Reading the interface between a nanobody and a DUF4177 protein

The starting design is a 121-residue nanobody that lays the end of its CDR3 loop along a strand of its target, a DUF4177 domain-containing protein from Streptomycetaceae. All structures and binding outcomes here are computed, and none has been tested experimentally.

Target: MTWEQDHAVYRVYFWDTASNQSHEYQVSEADVDEVLDWTRREAESQGWTYTVYAQVSDEGRPGLVRLCGVMGDPFAA

Starting design: EVQLVESGGGLVQPGGSLTLSCAASGSGWTPLIQAWYRQAPGKKRELVAGIDNEGTINYMDSVKGRFTISRDNAKNSVYLQMNSLRAEDTAVYYCTAEFRRIFSGMKFQYWGQGTLVTVSS

In silico complex, binder last:
């Protein structure tokens, strides 16, 4: 079988600082510009901040590469 | 967009039971997979139980026979009945759902906030 993954897997966090809650989405089967457009629209609509990662794997070791947004804690300096 | 709200967590003694609930809000999506994951301190998130849109169910080995996943499509809700609980079941349990827009290729998996289950005597 020959297969390829045309799209990365993304992890998107929304940070609702008013209620101190987060919302986590995994998004796949989409181009990164689609993921970012959706993320920005949803965050703007709700008044949230966000962080977007690409999921990676290095010989079975899972990892995340932060593409944009805040670093996990929107109140950290 | 879709959001999930978990409830039913708490403190329970070994051998006890809890039922976790997960209510989905939102519309305009076709659910594909709904599942429960858990994460104990210092461990990776792990799939506990899942149910797909065809009704196929799977469980992780250590919970098989003790936990039961079920779905109420009318209420857009998923449940995890946990029986014969053990200390190693202590974790934050996350409800998850996988969706796809009807005419888009984009696939989403949403994670709830998590509900803490503590099994301690």
């Amino acid at each position: 079988m020959t297969w390829e993954q045309d799209h990365a897997v993304y992890r998107v966090y929304f940070w609702d600082t008013a209620s101190n809650q987060s919302h986590e989405y995994q998004v796949s089967e989409a181009d990164v510009d689609e993921v970012l457009d959706w993320t920005r629209r949803e965050a703007e609509s709700q008044g949230w901040t966000y962080t977007v990662y690409a999921q990676v794997s290095d010989e079975g070791r899972p990892g995340l590469v932060r593409l944009c947004g805040v670093m996990g804690d929107p109140f950290a300096a | 967009e879709v959001q999930l709200v978990e409830s039913g967590g708490g403190l329970v003694q070994p051998g006890g039971s809890l039922t976790l609930s997960c209510a989905a809000s939102g519309s305009g999506w076709t659910p594909l997979i709904q599942a429960w994951y858990r994460q104990a301190p210092g461990k990776k998130r792990e799939l506990v139980a899942g149910i797909d849109n065809e009704g196929t169910i799977n469980y992780m080995d250590s919970v098989k026979g003790r936990f039961t996943i079920s779905r109420d499509n009318a209420k857009n809700s998923v449940y995890l009945q946990m029986n014969s609980l053990r200390a190693e079941d202590t974790a934050v349990y996350y409800c998850t759902a996988e969706f796809r827009r009807i005419f888009s290729g984009m696939k989403f998996q949403y994670w709830g906030q998590g509900t803490l289950v503590t099994v301690s005597s």

Numbering is sequential along each chain, with no antibody scheme. Binder K107, Q109 and W111 pair backbone to backbone with target S28, Q26 and E24. Binder M106, F108 and Y110 cover a patch that includes target H23, Y25, V27 and W38. Salt bridges join binder R100 and K107 to target E29, and binder R45 to target E24. Each round modifies the parent, the best design so far.

Does F108I+Q109Y help or hurt? It is predicted to help greatly, and the variant becomes the parent. Isoleucine touches target Y25, V27 and W38 as phenylalanine did, and Y109 keeps the backbone bond to target Q26. Elsewhere, binder R101 gains a salt bridge to target E34, and binder W29 meets target W38. A smaller hydrophobic residue at 108 may let the loop settle better, though neither substitution can be credited alone.

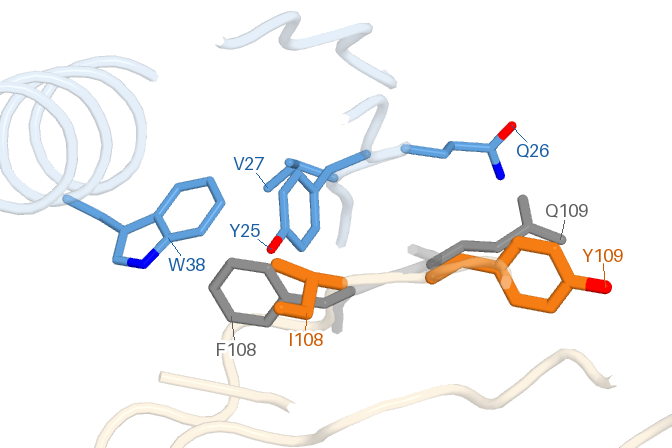
F108I+Q109Y, with old side chains in gray, new ones in orange, and target Y25, Q26, V27 and W38 in blue. Throughout, dashed lines are the polar contacts of just the one model drawn; the discussion ignores those that don't recur across predictions.

Is R100E+K107D good or bad news for binding? Very bad news, by prediction, so the parent stays. Both original CDR3 residues form salt bridges with target E29. The variant cannot be placed reliably, but two acids beside that glutamate would plausibly turn attraction into repulsion.

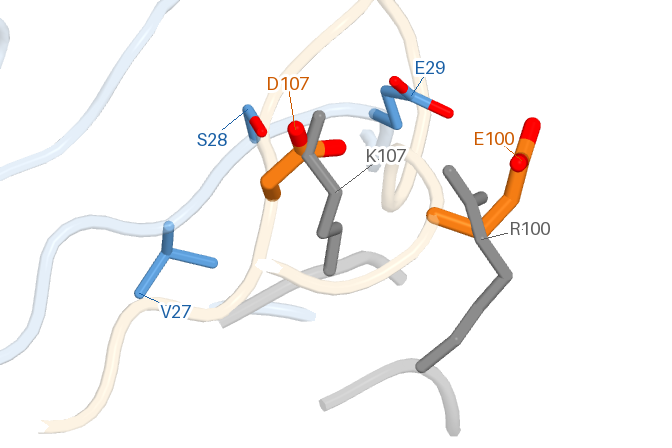
R100E+K107D laid onto the parent's pose, with target V27, S28 and E29.

Does K107Q+I108K make a better binder? No, the prediction is a far worse one, and it is dropped. Glutamine lacks the charge that pairs with target E29, while lysine brings a charge to where isoleucine meets target Y25, V27 and W38. Burying that charge is probably costly, although no dependable pose emerges to show it.

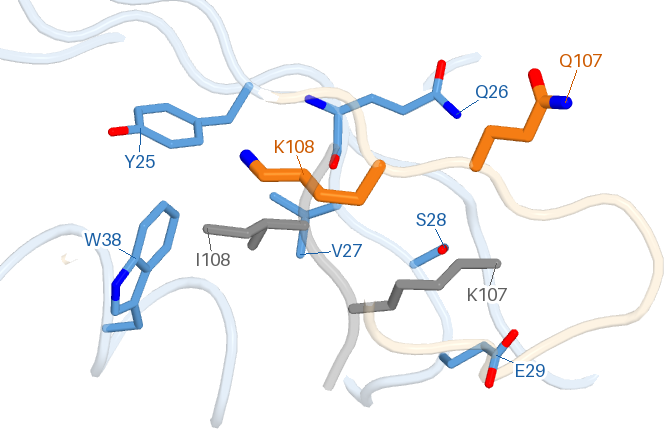
K107Q+I108K laid onto the parent's pose, with target Y25, V27, E29 and W38.

Where does R100H+Y109Q belong: stronger binder, weaker binder or no change? Stronger, as modeled, and both substitutions carry forward. Q109 keeps the backbone bond to target Q26 and also rests against that residue. H100 makes no lasting contact, and both salt bridges to target E29 disappear, which suggests they are dispensable.

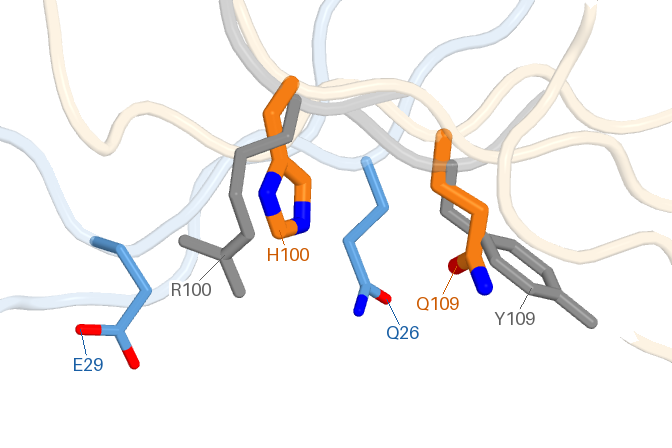
R100H+Y109Q with target Q26 and E29.

What does F103G+G105S+I108L do to the interaction? It tightens the predicted interaction, giving a new parent. Within CDR3, S105 hydrogen bonds to the backbone of target E29, which glycine only grazed. L108 reaches target V27 as well as Y25 and W38, whereas the previous parent's isoleucine held only the two aromatics. Position 103 has no stable contact either way. The added bond and fuller packing may both contribute.

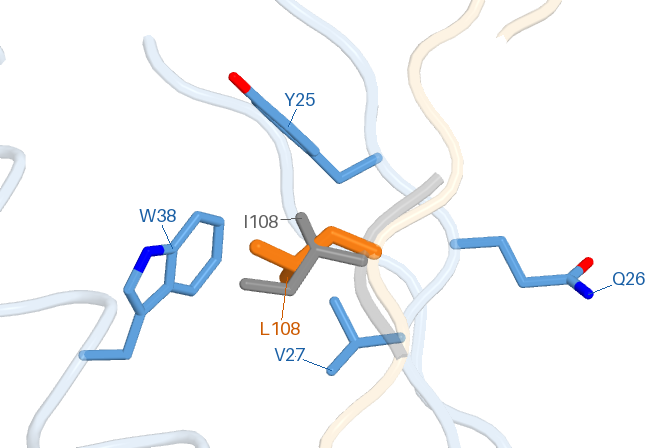
I108L with target Y25, Q26, V27 and W38.

What would you anticipate from F99W+L108W? A steep decline is predicted, and the parent stands. In CDR3, W99 leans on target Y25 more than phenylalanine did, but W108 loses target V27. Binder R101 also loses its hold on target E34, D37 and W38. Two bulkier rings may push the loop away from that helix.

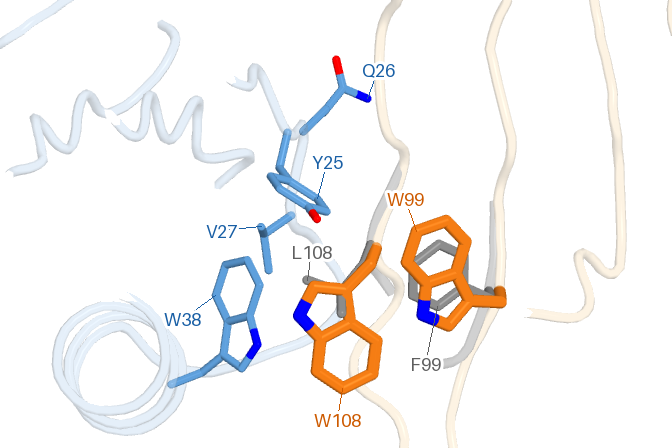
F99W+L108W with target Y25, Q26, V27 and W38.

Does L108I+Q109H help or hurt? It hurts predicted binding badly and is set aside. Both positions keep their partners, so local contacts do not explain the drop. Farther off, binder V2 and W29 gain packing, while salt bridges from binder R45 to target E24 and binder R101 to target D37 vanish. The nanobody may be sitting differently.

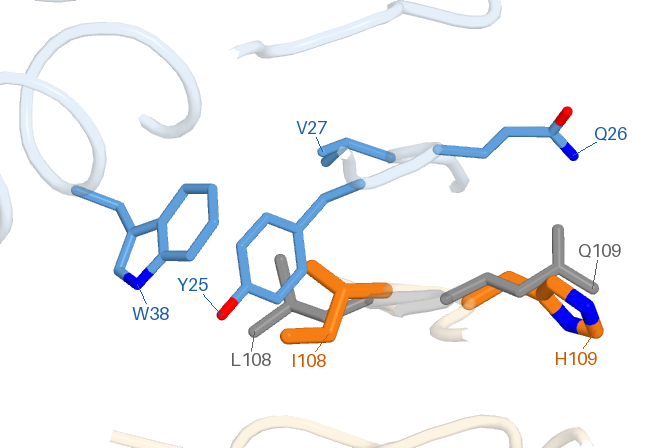
L108I+Q109H with target Y25, Q26, V27 and W38.

Is H100R+Q109F welcome or unwelcome news for binding? Unwelcome: computed binding suffers, and the parent remains. R100 restores a salt bridge to target E29, and F109 retains the backbone bond to target Q26. However, the bridges to target E24 and D37 are again lost, possibly outweighing the one gained.

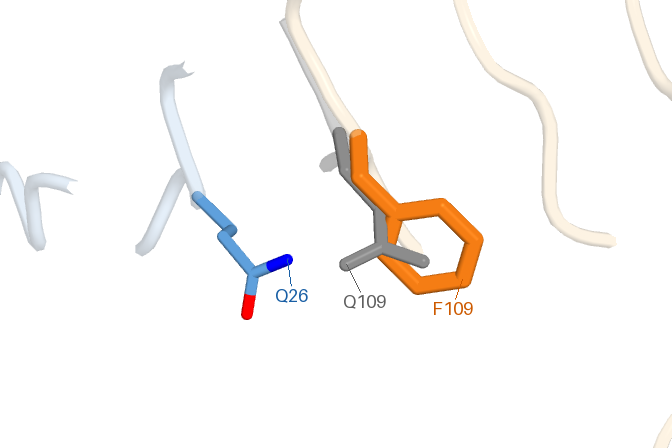
Q109F with target Q26.

Does P31V+H100R make this a better binder? No, it models as a worse one and is not kept. Position 31, in CDR1, has no steady contact as either residue. R100 again pairs with target E29 as the bridges to target E24 and D37 break. The repeat casts suspicion on arginine at 100, though neither round isolates it.

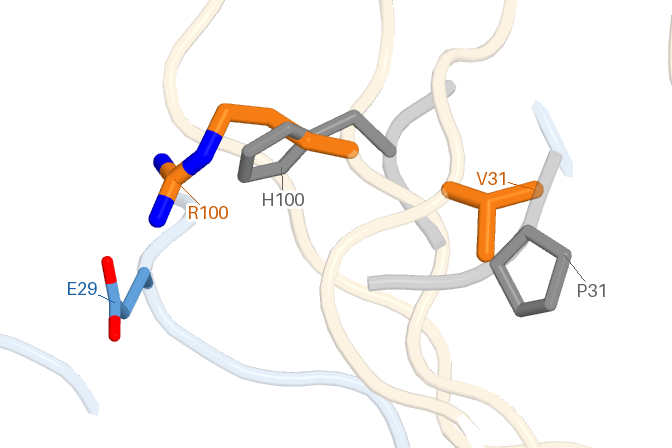
P31V+H100R with target E29.

Which bin fits S104H+Y110H: stronger, weaker or unchanged? Much weaker in the prediction, so the parent holds. H104 preserves serine's hydrogen bond to target E34. H110 still touches target Y25 but gives up tyrosine's hydrogen bond and packing with target H23, perhaps because its ring has less reach. Binder R101 also loses target E34, and binder L108 loses target Y25.

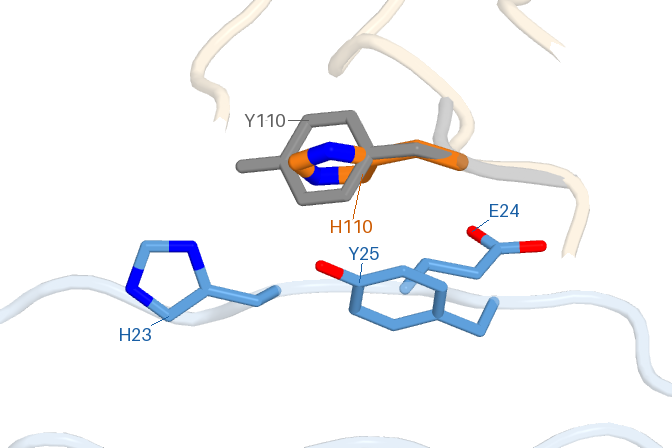
Y110H with target H23, E24 and Y25.

How does E54G+L108I+Q109F affect the interaction? It loosens the modeled interaction sharply and is discarded. Position 54, in CDR2, has no regular target partner before or after, and 108 and 109 keep theirs. The bridges to target E24 and D37 disappear, so the cost may be indirect.

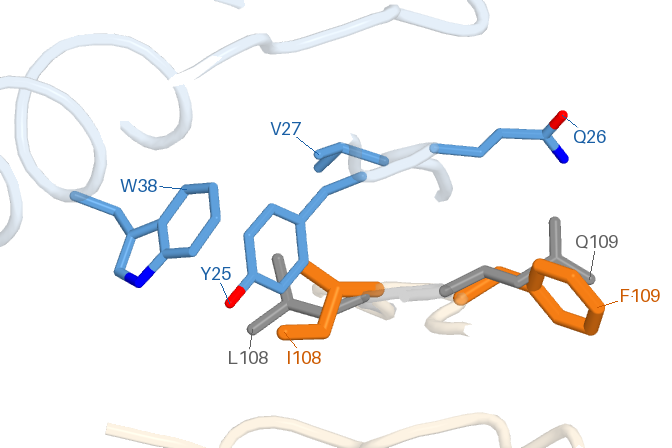
L108I+Q109F with target Y25, Q26, V27 and W38.

If you tried R101H+Y110F, what would you expect? A large fall in predicted binding, leaving the parent in place. Binder R101 bridges target E34 and D37 and lies against target W38, while the shorter, mostly neutral histidine holds none of them. F110 lacks tyrosine's hydroxyl and loses target H23, keeping only target Y25. Either loss could matter.

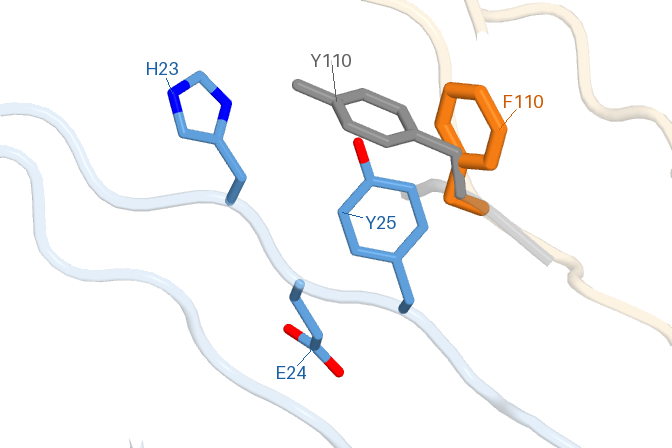
Y110F with target H23, E24 and Y25.

Does R101S+Q109H+Y110T help or hurt? It is computed to hurt severely and goes no further. S101 merely brushes target W38 and forms no salt bridges. H109 keeps its backbone bond, while T110 trades target H23 for a hydrogen bond to the backbone of target E24. Binder W111 and R45 both lose their bonds to that glutamate, suggesting that the strand pairing frays.

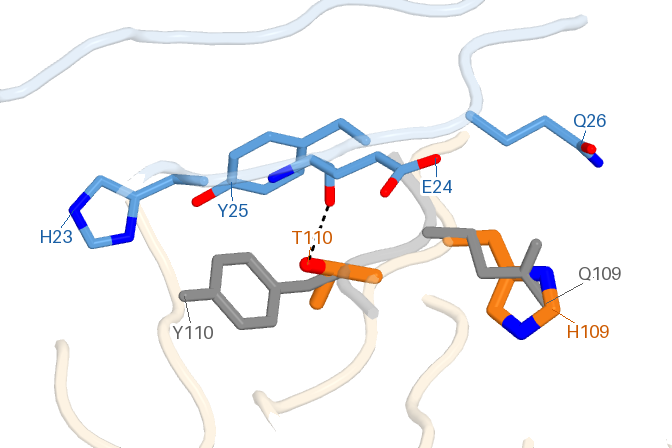
Q109H+Y110T with target H23, E24, Y25 and Q26.

Is Q34L+L108I+Q109F good news or bad? Bad: predicted binding drops, and the parent is retained. Binder position 34, in CDR1, makes no persistent contact either way, and 108 and 109 keep their partners. Binder R45 loses target E24, and binder R101 loses target W38. The decline is milder than when E54G accompanies the same pair, for reasons the contacts leave unclear.

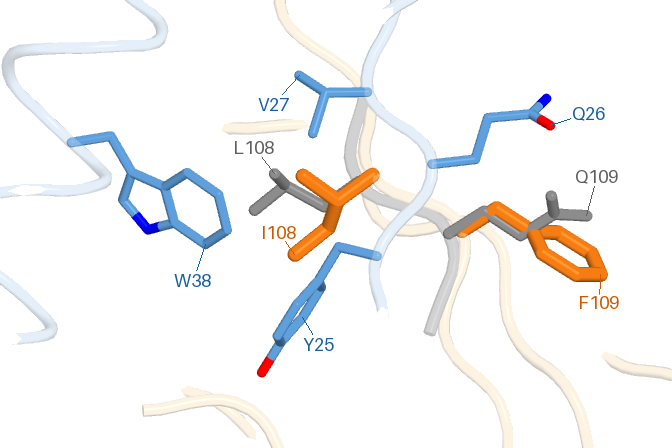
L108I+Q109F with target Y25, Q26, V27 and W38.

Does S104A+S105G yield a better binder? No, a worse one is predicted, so both serines stay. Removing their hydroxyls removes hydrogen bonds to target E34 and the backbone of target E29. Binder R101 loses both salt bridges too, suggesting that the serines help position the loop.

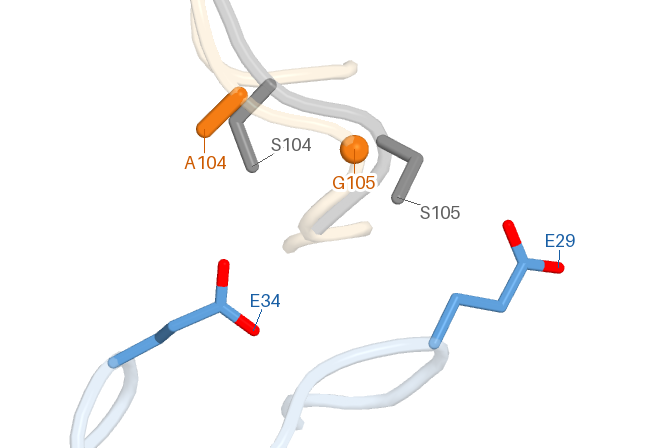
S104A+S105G with target E29 and E34.

Would you sort M106K+Q109N as stronger, weaker or unchanged? Far weaker, by prediction, and it is rejected. In the parent, M106 nestles among target V27, A30, E34, V35 and W38, and Q109 pairs with the backbone of target Q26. The variant has no trustworthy pose. Lysine's charge probably suits that largely nonpolar pocket poorly, though the shorter N109 may contribute.

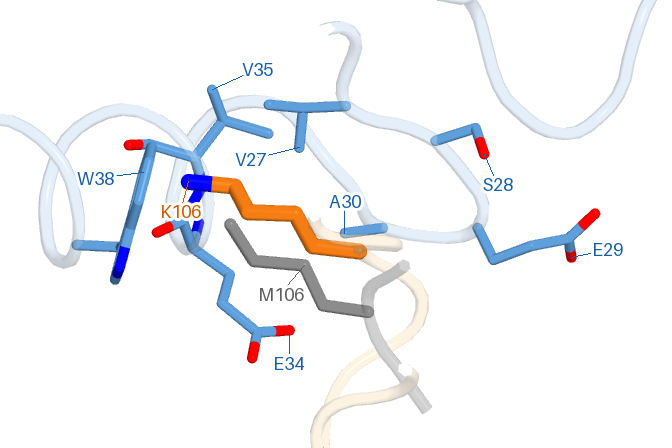
M106K laid onto the parent's pose, with target V27, A30, E34, V35 and W38.

The best design overall comes from the fifth round. It differs from the start by R100H+F103G+G105S+F108L and is predicted to bind far better, with a confidently modeled interface.

Final design: EVQLVESGGGLVQPGGSLTLSCAASGSGWTPLIQAWYRQAPGKKRELVAGIDNEGTINYMDSVKGRFTISRDNAKNSVYLQMNSLRAEDTAVYYCTAEFHRIGSSMKLQYWGQGTLVTVSS

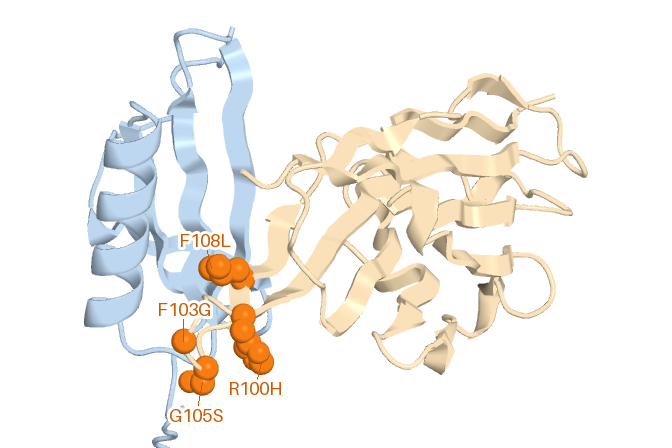
The final complex, with the target pale blue, the binder pale orange and side chains that differ from the start as orange spheres.

The predictions favor a binder that pairs its backbone at 107, 109 and 111 with the target strand and covers the neighboring hydrophobic patch with methionine at 106 and leucine at 108. They favor tyrosine at 110 to reach target H23, arginine at 101 for target E34 and D37, and hydrogen-bonding serines at 104 and 105. Histidine at 100, glutamine at 109 and an intact bridge from binder R45 to target E24 accompany the best result.

They disfavor lysine at 106 or 108, tryptophans at 99 and 108, acids facing target E29, and gaining one salt bridge at the expense of others. Because every round combines substitutions, each preference for a single position remains an inference.